The surface in question, on a CcdB family protein from Enterobacter, takes in several β-strands, the loops around them and a C-terminal helix, with a mix of hydrophobic and polar side chains. The binder is a 66-residue miniprotein. Every structure and outcome here comes from prediction, and no binding has been measured.

Target sequence: MCFQFDVYRNPSNRTCEYQPYFMIIQHDYYDDLSTRLIVPLSYHNHLRGYSNAATPLVNLEFQTYFLNTANITHVETKNLIIRIMYVICAVQEAVFLQELMR

Starting binder: PPRMSLTMDADSARGAARSIRAGYRRLRRESGISPEEVERYTSESLRSFLEFLREARRESERRRAQ

The predicted pose of the binder on its target:
């Protein structure tokens, strides 16, 4: 069962080199779909020239990744196999709900 | 378990909102989700994402206060 904010290893041998993980961003209410919307966690280096315009940073196990919201896509849930367990330990800025929903 | 921290500002959050909507629109074309469902799904995904960030901030502040 795949839940929002779960992180999985990218199963693609071709793309995992520069985006090793996916975070599920799809709301749990819609769990009857065979696919999930995901946000890739990408290495900083392959984003050269695209430095931080609206891209959140994620620190996972001493590595810094970009939460690549410019490349949200959907994947079949049957391909999301290896889950990375994590705990949240810091958020450096808060975004207020009212600002996003207007 | 591995620890995760997030850094997000208002511009990053607005970019995420645009990308989530685009993702549900692509799904609409492929799976028959109605335009009304795209907007509802987008809004609910953003709301839960913001609640996730707020809870993570509270947890971070609790850990620093200890």
């Amino acid at each position: 069962m795949c839940f929002q904010f779960d992180v999985y290893r990218n199963p693609s041998n071709r793309t995992c080199e520069y985006q090793p993980y996916f975070m599920i961003i799809q709301h749990d209410y819609y769990d009857d779909l065979s696919t999930r919307l995901i946000v890739p966690l990408s290495y900083h280096n392959h984003l050269r020239g695209y430095s931080n315009a609206a891209t959140p940073l994620v620190n996972l196990e001493f590595q810094t990744y970009f939460l690549n919201t410019a490349n949200i896509t959907h994947v079949e849930t049957k391909n999301l196999i290896i889950r990375i367990m994590y705990v949240i330990c810091a958020v450096q800025e808060a975004v207020f709900l009212q600002e996003l929903m207007r | 378990p591995p620890r995760m921290s997030l850094t997000m500002d208002a511009d990053s959050a607005r970019g995420a909102a645009r990308s989530i909507r685009a993702g549900y629109r692509r799904l609409r074309r492929e799976s028959g989700i109605s335009p009304e469902e795209v907007e509802r799904y987008t809004s609910e995904s953003l709301r839960s994402f913001l609640e996730f960030l707020r809870e993570a901030r509270r947890e971070s502040e609790r850990r620093r206060a200890q």

All substitutions are in the binder, and each mutant is built on and compared with the baseline, the best design so far. The first baseline is the starting binder, which cannot be placed reliably on the target.

Gly23 to Val, in the first helix, is expected to hurt. Neither version docks convincingly, so no contact explains why.

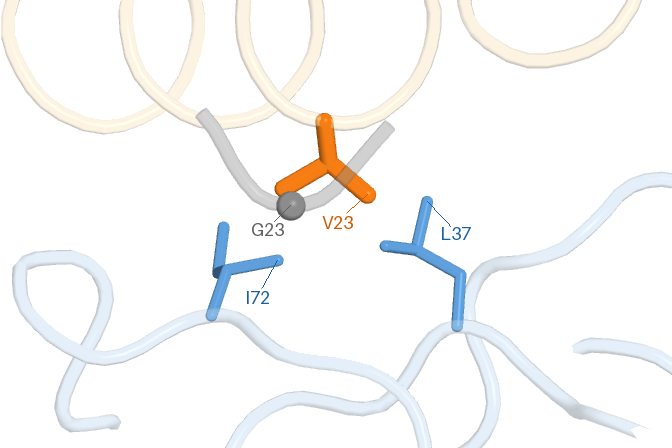
Gly23 to Val near target Leu37 and Ile72, with the old side chain gray, the new one orange and target residues blue. Dashes in these pictures mark polar contacts in a single prediction; the discussion ignores those that don't recur across predictions.

Met4 to Pro, in the binder's strand, is expected to make little difference. Proline removes a backbone hydrogen-bond donor, but there is no dependable interface yet in which to judge that loss.

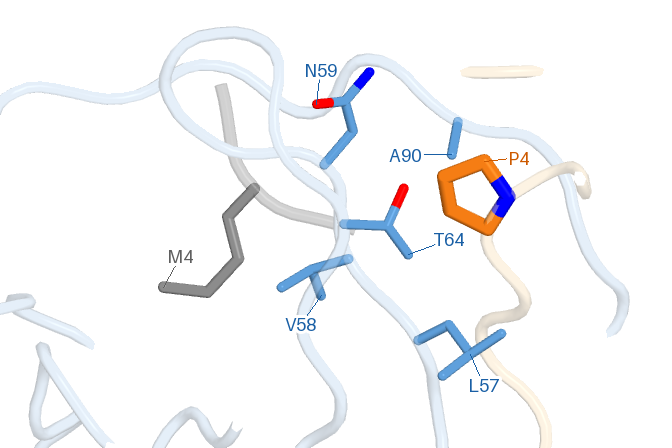
Met4 to Pro near target Leu57, Val58 and Asn59, with the old binder overlaid on the new pose.

Met4 to Val with Ser12 to Thr, in the first helix, also leaves expected binding about level. Both add β-branching, and the binder's placement stays uncertain.

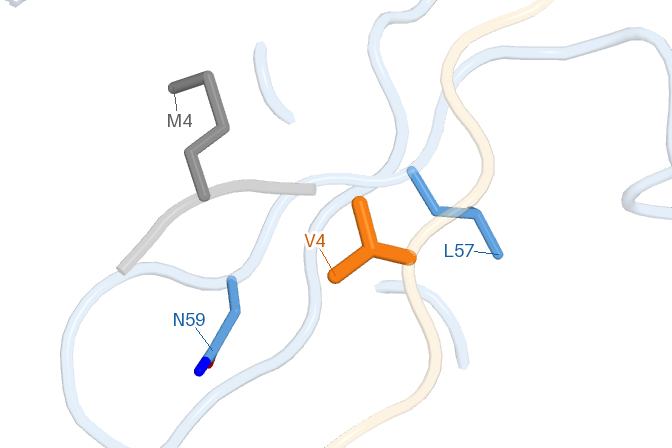
Met4 to Val near target Leu57 and Asn59, with the old binder overlaid on the new pose.

Together, Thr7 to Tyr in the strand and Phe52 to Gly in the second helix are expected to hurt. Glycine removes a large hydrophobic group and favors helices poorly, but without a trustworthy complex the cause is open.

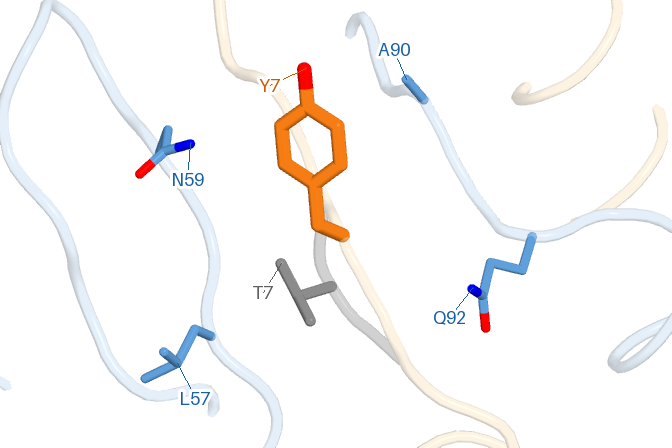
Thr7 to Tyr near target Leu57, Asn59, Ala90 and Gln92.

Ser19 to Asn, in the first helix, is expected to help, and it becomes the baseline. The binder now settles into a definite position, with Asn19 hydrogen-bonding to target Thr69 and resting against Thr69 and Ala70. The amide reaches farther than serine's hydroxyl, which may help anchor the helix to this loop.

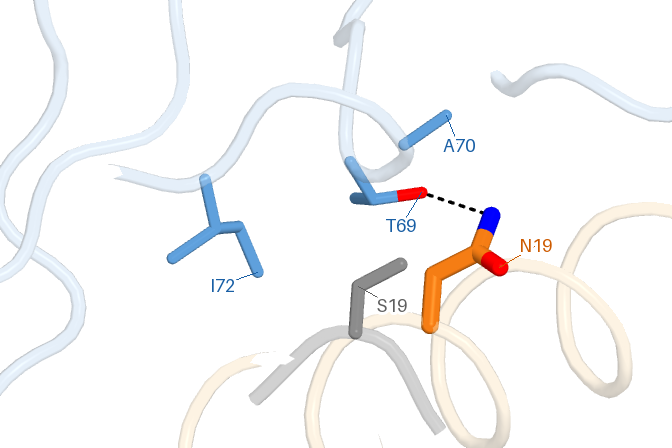
Ser19 to Asn near target Thr69, Ala70 and Ile72.

Thr7 to His with Ala10 to Tyr, in the first helix, is expected to hurt. Position 7 keeps its backbone hydrogen bond to target Leu57 but leans on that residue instead of Gln92. Tyr10 gains a hydrogen bond to target Glu99, while binder Pro2 leaves target Met85. The added bulk may unsettle the strand, though neither substitution is tested alone.

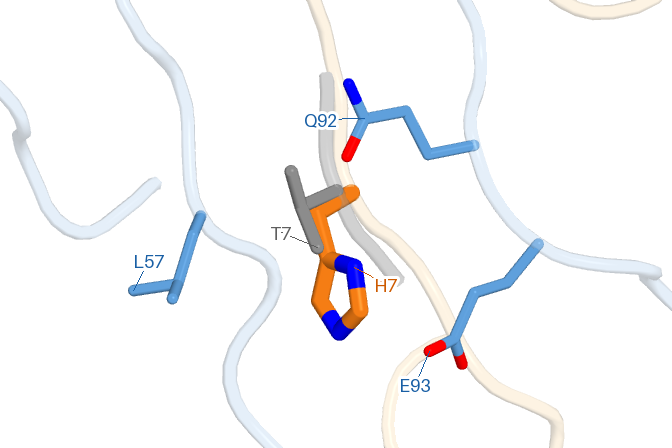
Thr7 to His near target Leu57, Gln92 and Glu93.

For Ala13 to Thr with Ala16 to Glu, both in the first helix, the expectation is that they hurt badly. Ala13 grazes target Leu100 in the baseline, and Ala16 sits against target Pro56 and Thr69. The mutant has no reliable placement, suggesting that this close-fitting face lacks room for larger, polar groups.

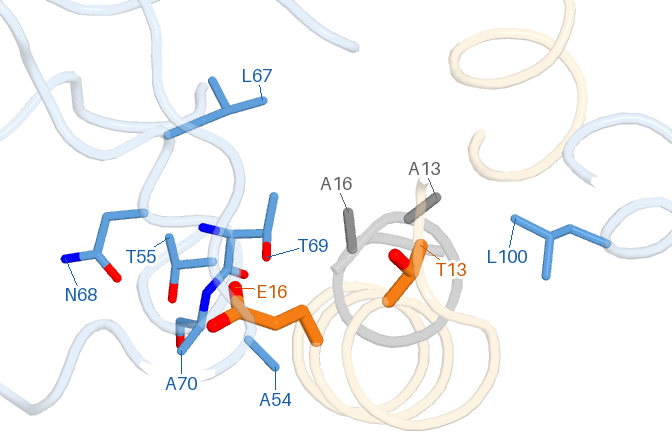
Ala16 to Glu and Ala13 to Thr, overlaid on the earlier pose near target Thr55, Thr69, Ala70 and Leu100.

Ser12 to Gln is expected neither to help nor to hurt. Serine lies against target Ala54, Thr55 and Pro56. Glutamine hydrogen-bonds to the backbone of Ala53 and Thr55 but nestles only against Thr55, and binder Ser48 loses target Phe5. Gains and losses may cancel.

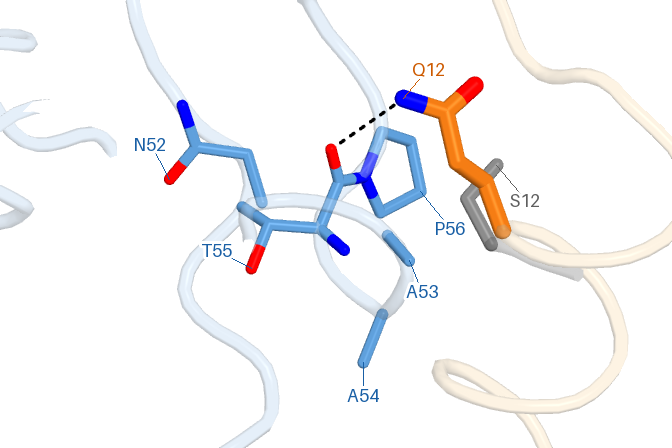
Ser12 to Gln beside target Asn52 through Pro56.

Met4 to Ser with Asp11 to Phe, in the first helix, brings no clear change in expected binding. Position 4 gives up its backbone bonds to target Val87 and Cys89 and a hydrophobic seat among Met23, Val58, Leu60, Tyr86 and Ile88. The binder shifts, and Phe11 meets target Tyr50, Phe66 and Ala70, where aspartate only brushed Ala54. One hydrophobic anchor may be replacing another.

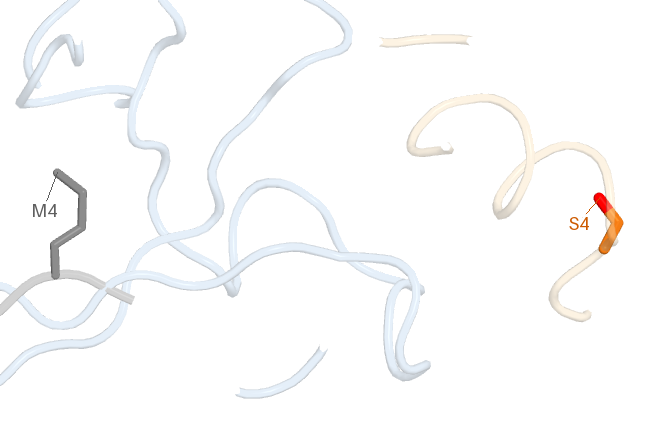
Met4 to Ser, with the old binder overlaid on the new pose and no target residue close enough to draw.

Pro1 to Ser at the N-terminus, Ser5 to Thr in the strand and Leu27 to Thr in the loop between the helices are jointly expected to help. All are carried forward. Ser1 loosens contact with target Val87, and Thr5 keeps the backbone bond to target Asn59. Thr27 gives up leucine's contacts with target Leu37 and Thr73 but hydrogen-bonds to His74, as binder Glu30 stops doing so. Binder Met8 also reaches target Phe96. Threonine's preference for strands and its new bond could both contribute.

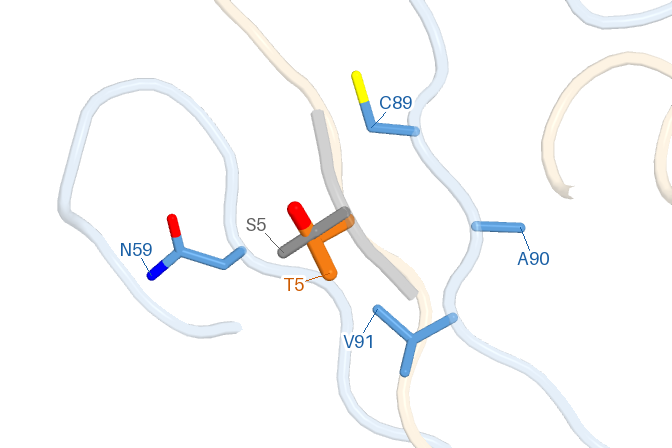
Ser5 to Thr near target Asn59, Cys89, Ala90 and Val91.

Combining Gly23 to Ile and Arg26 to Ile in the first helix with Ser45 to Asn in the second is expected to hurt severely. In the baseline, Gly23 skims target Leu37 and Ile72, Arg26 skims Ile72, and Ser45 rests on target His27. The mutant no longer docks reliably. Crowding at position 23 would fit the earlier valine result, but the other substitutions may share the blame.

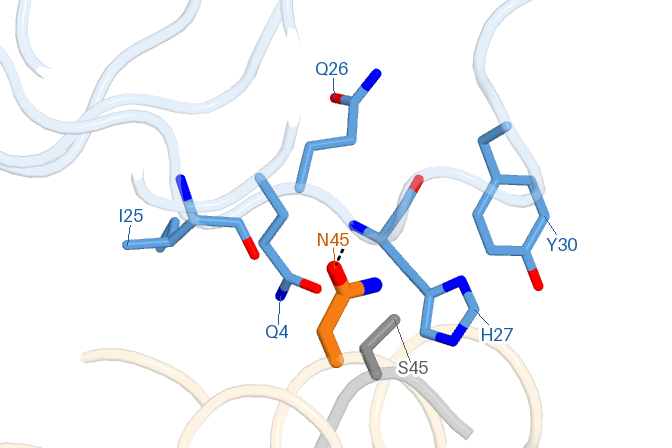
Ser45 to Asn near target Gln4, Ile25, Gln26, His27 and Tyr30.

On its own, Phe52 to His is expected to hurt greatly. Phenylalanine fits against target Phe5, Tyr86 and Ile88, whereas histidine keeps only Phe5. A smaller, more polar ring probably suits this hydrophobic patch poorly, and small gains elsewhere do not make up for it.

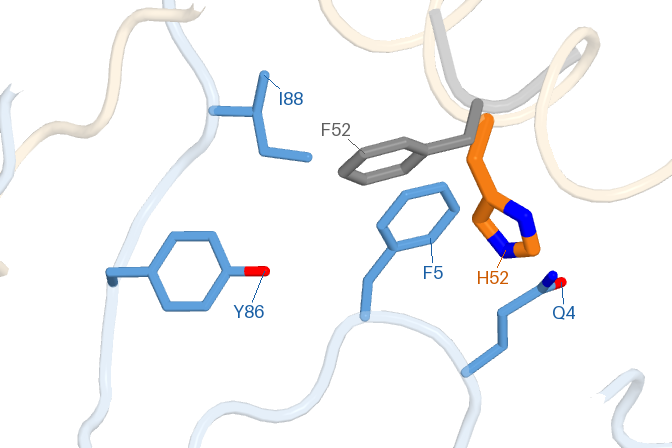
Phe52 to His near target Gln4, Phe5, Tyr86 and Ile88.

Tyr24 to Glu in the first helix, with Arg57 to Lys in the second, is expected to hurt a great deal. Tyrosine hydrogen-bonds to target Gln4 and the Ile25 backbone while covering Ile25 and Leu37, and Arg57 lightly touches target Glu93 and Leu97. Neither replacement holds a contact, and the binder shifts, its first helix losing target Val95, Phe96 and Glu99. The missing tyrosine is the likelier cause, since it has more contacts to lose.

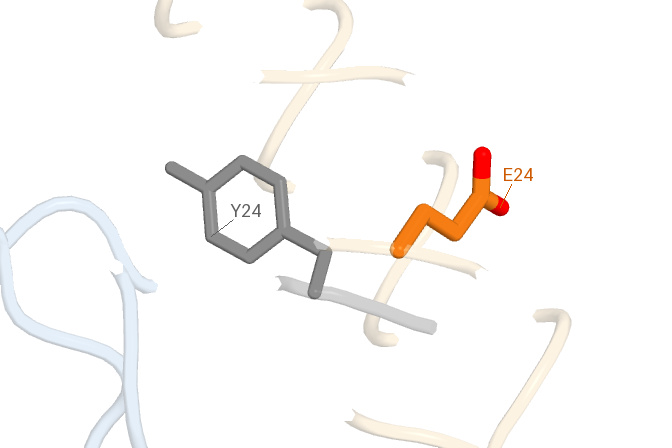
Tyr24 to Glu, with the old binder overlaid on the new pose and no target residue within drawing range.

Tyr41 to Arg and Phe52 to Glu, both in the second helix, are also expected to hurt heavily. The baseline rings lie against target Tyr30 and the Phe5 patch respectively, and with charges in their place the docking becomes uncertain. The histidine mutant suggests that position 52 could account for this, leaving the role of Tyr41 unresolved.

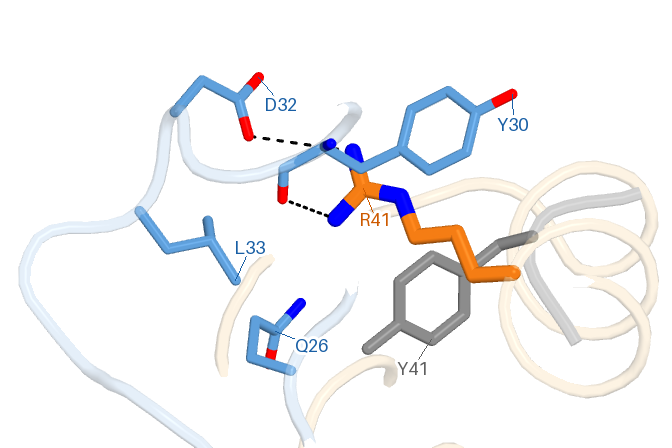
Tyr41 to Arg near target Gln26, Tyr30, Asp32 and Leu33.

When Arg21 to Val in the first helix joins Leu50 to Lys in the second, the pair is expected to hurt sharply. Valine loses arginine's hydrogen bonds to the backbone of target Glu99, Leu100 and Arg102. Lysine touches target Leu100 instead of Leu97 and Met101. Either loss could matter: arginine suits the free carbonyls at a helix's C-terminal end, and leucine suits its hydrophobic flank.

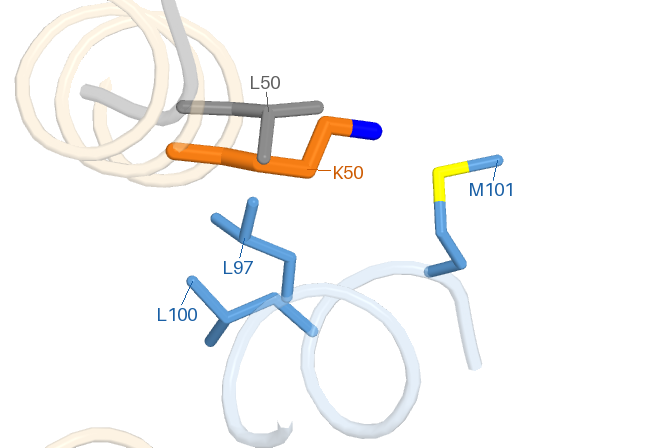
Leu50 to Lys near target Leu97, Leu100 and Met101.

Arg3 to Leu, in the strand, with Ser12 to Gln is expected to help, and both enter the baseline. Leu3 keeps the contact with target Cys89, while Gln12 hydrogen-bonds to the backbone of target Asn52, Ala53 and Thr55. Binder Leu6 gains a backbone bond to Cys89 and Ala16 reaches target Phe96, though the Thr27 bond to target His74 goes. Glutamine alone was neutral on an earlier baseline, which points toward leucine without proving it.

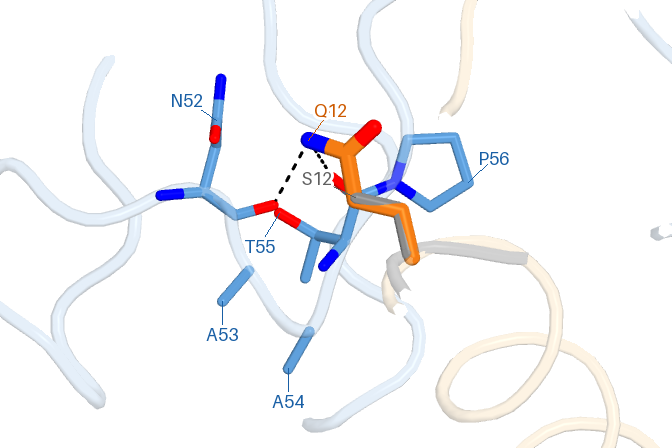
Ser12 to Gln with target Asn52, Ala53, Ala54, Thr55 and Pro56.

Thr5 to Val with Glu44 to Tyr, in the second helix, is expected to help, and both are kept. Val5 preserves the backbone bond to target Asn59. Tyr44 lies against target His27 and Tyr29, where glutamate only grazed His27 and Tyr30. Binder Leu3, Leu6 and Ile33 gain target Val87, Ala90 and Tyr30 respectively, while Tyr24 loses its bond to target Gln4. Aromatic packing and a more hydrophobic strand are both plausible contributors.

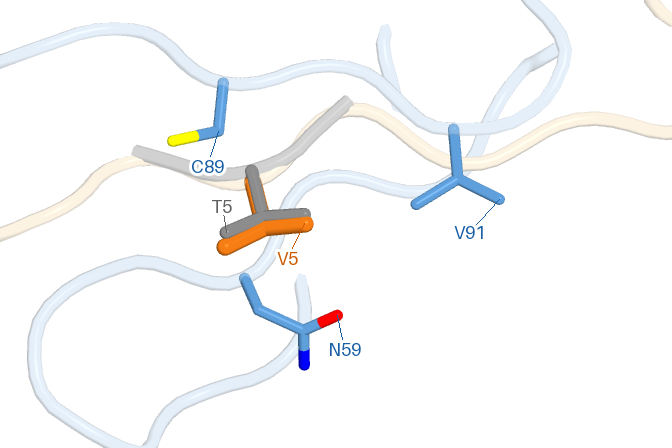
Thr5 to Val near target Asn59, Cys89 and Val91.

This mutant is the best design overall, with a confidently modelled interface and far better predicted binding than the start. It carries Ser1, Leu3, Val5, Gln12, Asn19, Thr27 and Tyr44.

Final binder: SPLMVLTMDADQARGAARNIRAGYRRTRRESGISPEEVERYTSYSLRSFLEFLREARRESERRRAQ

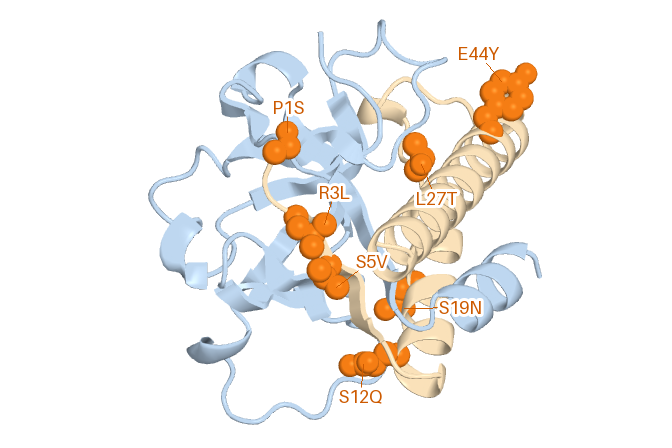
The final complex, with the target pale blue, the binder pale orange and side chains that differ from the start as orange spheres.

The predictions favor a largely hydrophobic binder strand whose backbone pairs with target Leu57 and Asn59 on one side and Val87, Cys89 and Val91 on the other. Binder Met4 is well packed there, though a shifted pose can do without it. The helices should cover target Phe5, Ile25, Tyr86, Ile88, Phe96, Leu97 and Leu100 with hydrophobic groups such as binder Ile20, Phe49, Leu50, Phe52 and Leu53.

Around this core, the favored binder residues are Asn19 for target Thr69, Arg21 for the end of the target's helix, Tyr24 for target Ile25 and Leu37, and aromatics at 41 and 44 for the target's His27 to Tyr30 loop. Only Asn19 and Phe52 are backed by single substitutions; the rest depend on combined mutants or modelled contacts. On that evidence, the predictions favor keeping binder positions 13, 16 and 23 small, and avoiding bulky rings at 7 and 10, charges at 24 and 50, and polar side chains at 52.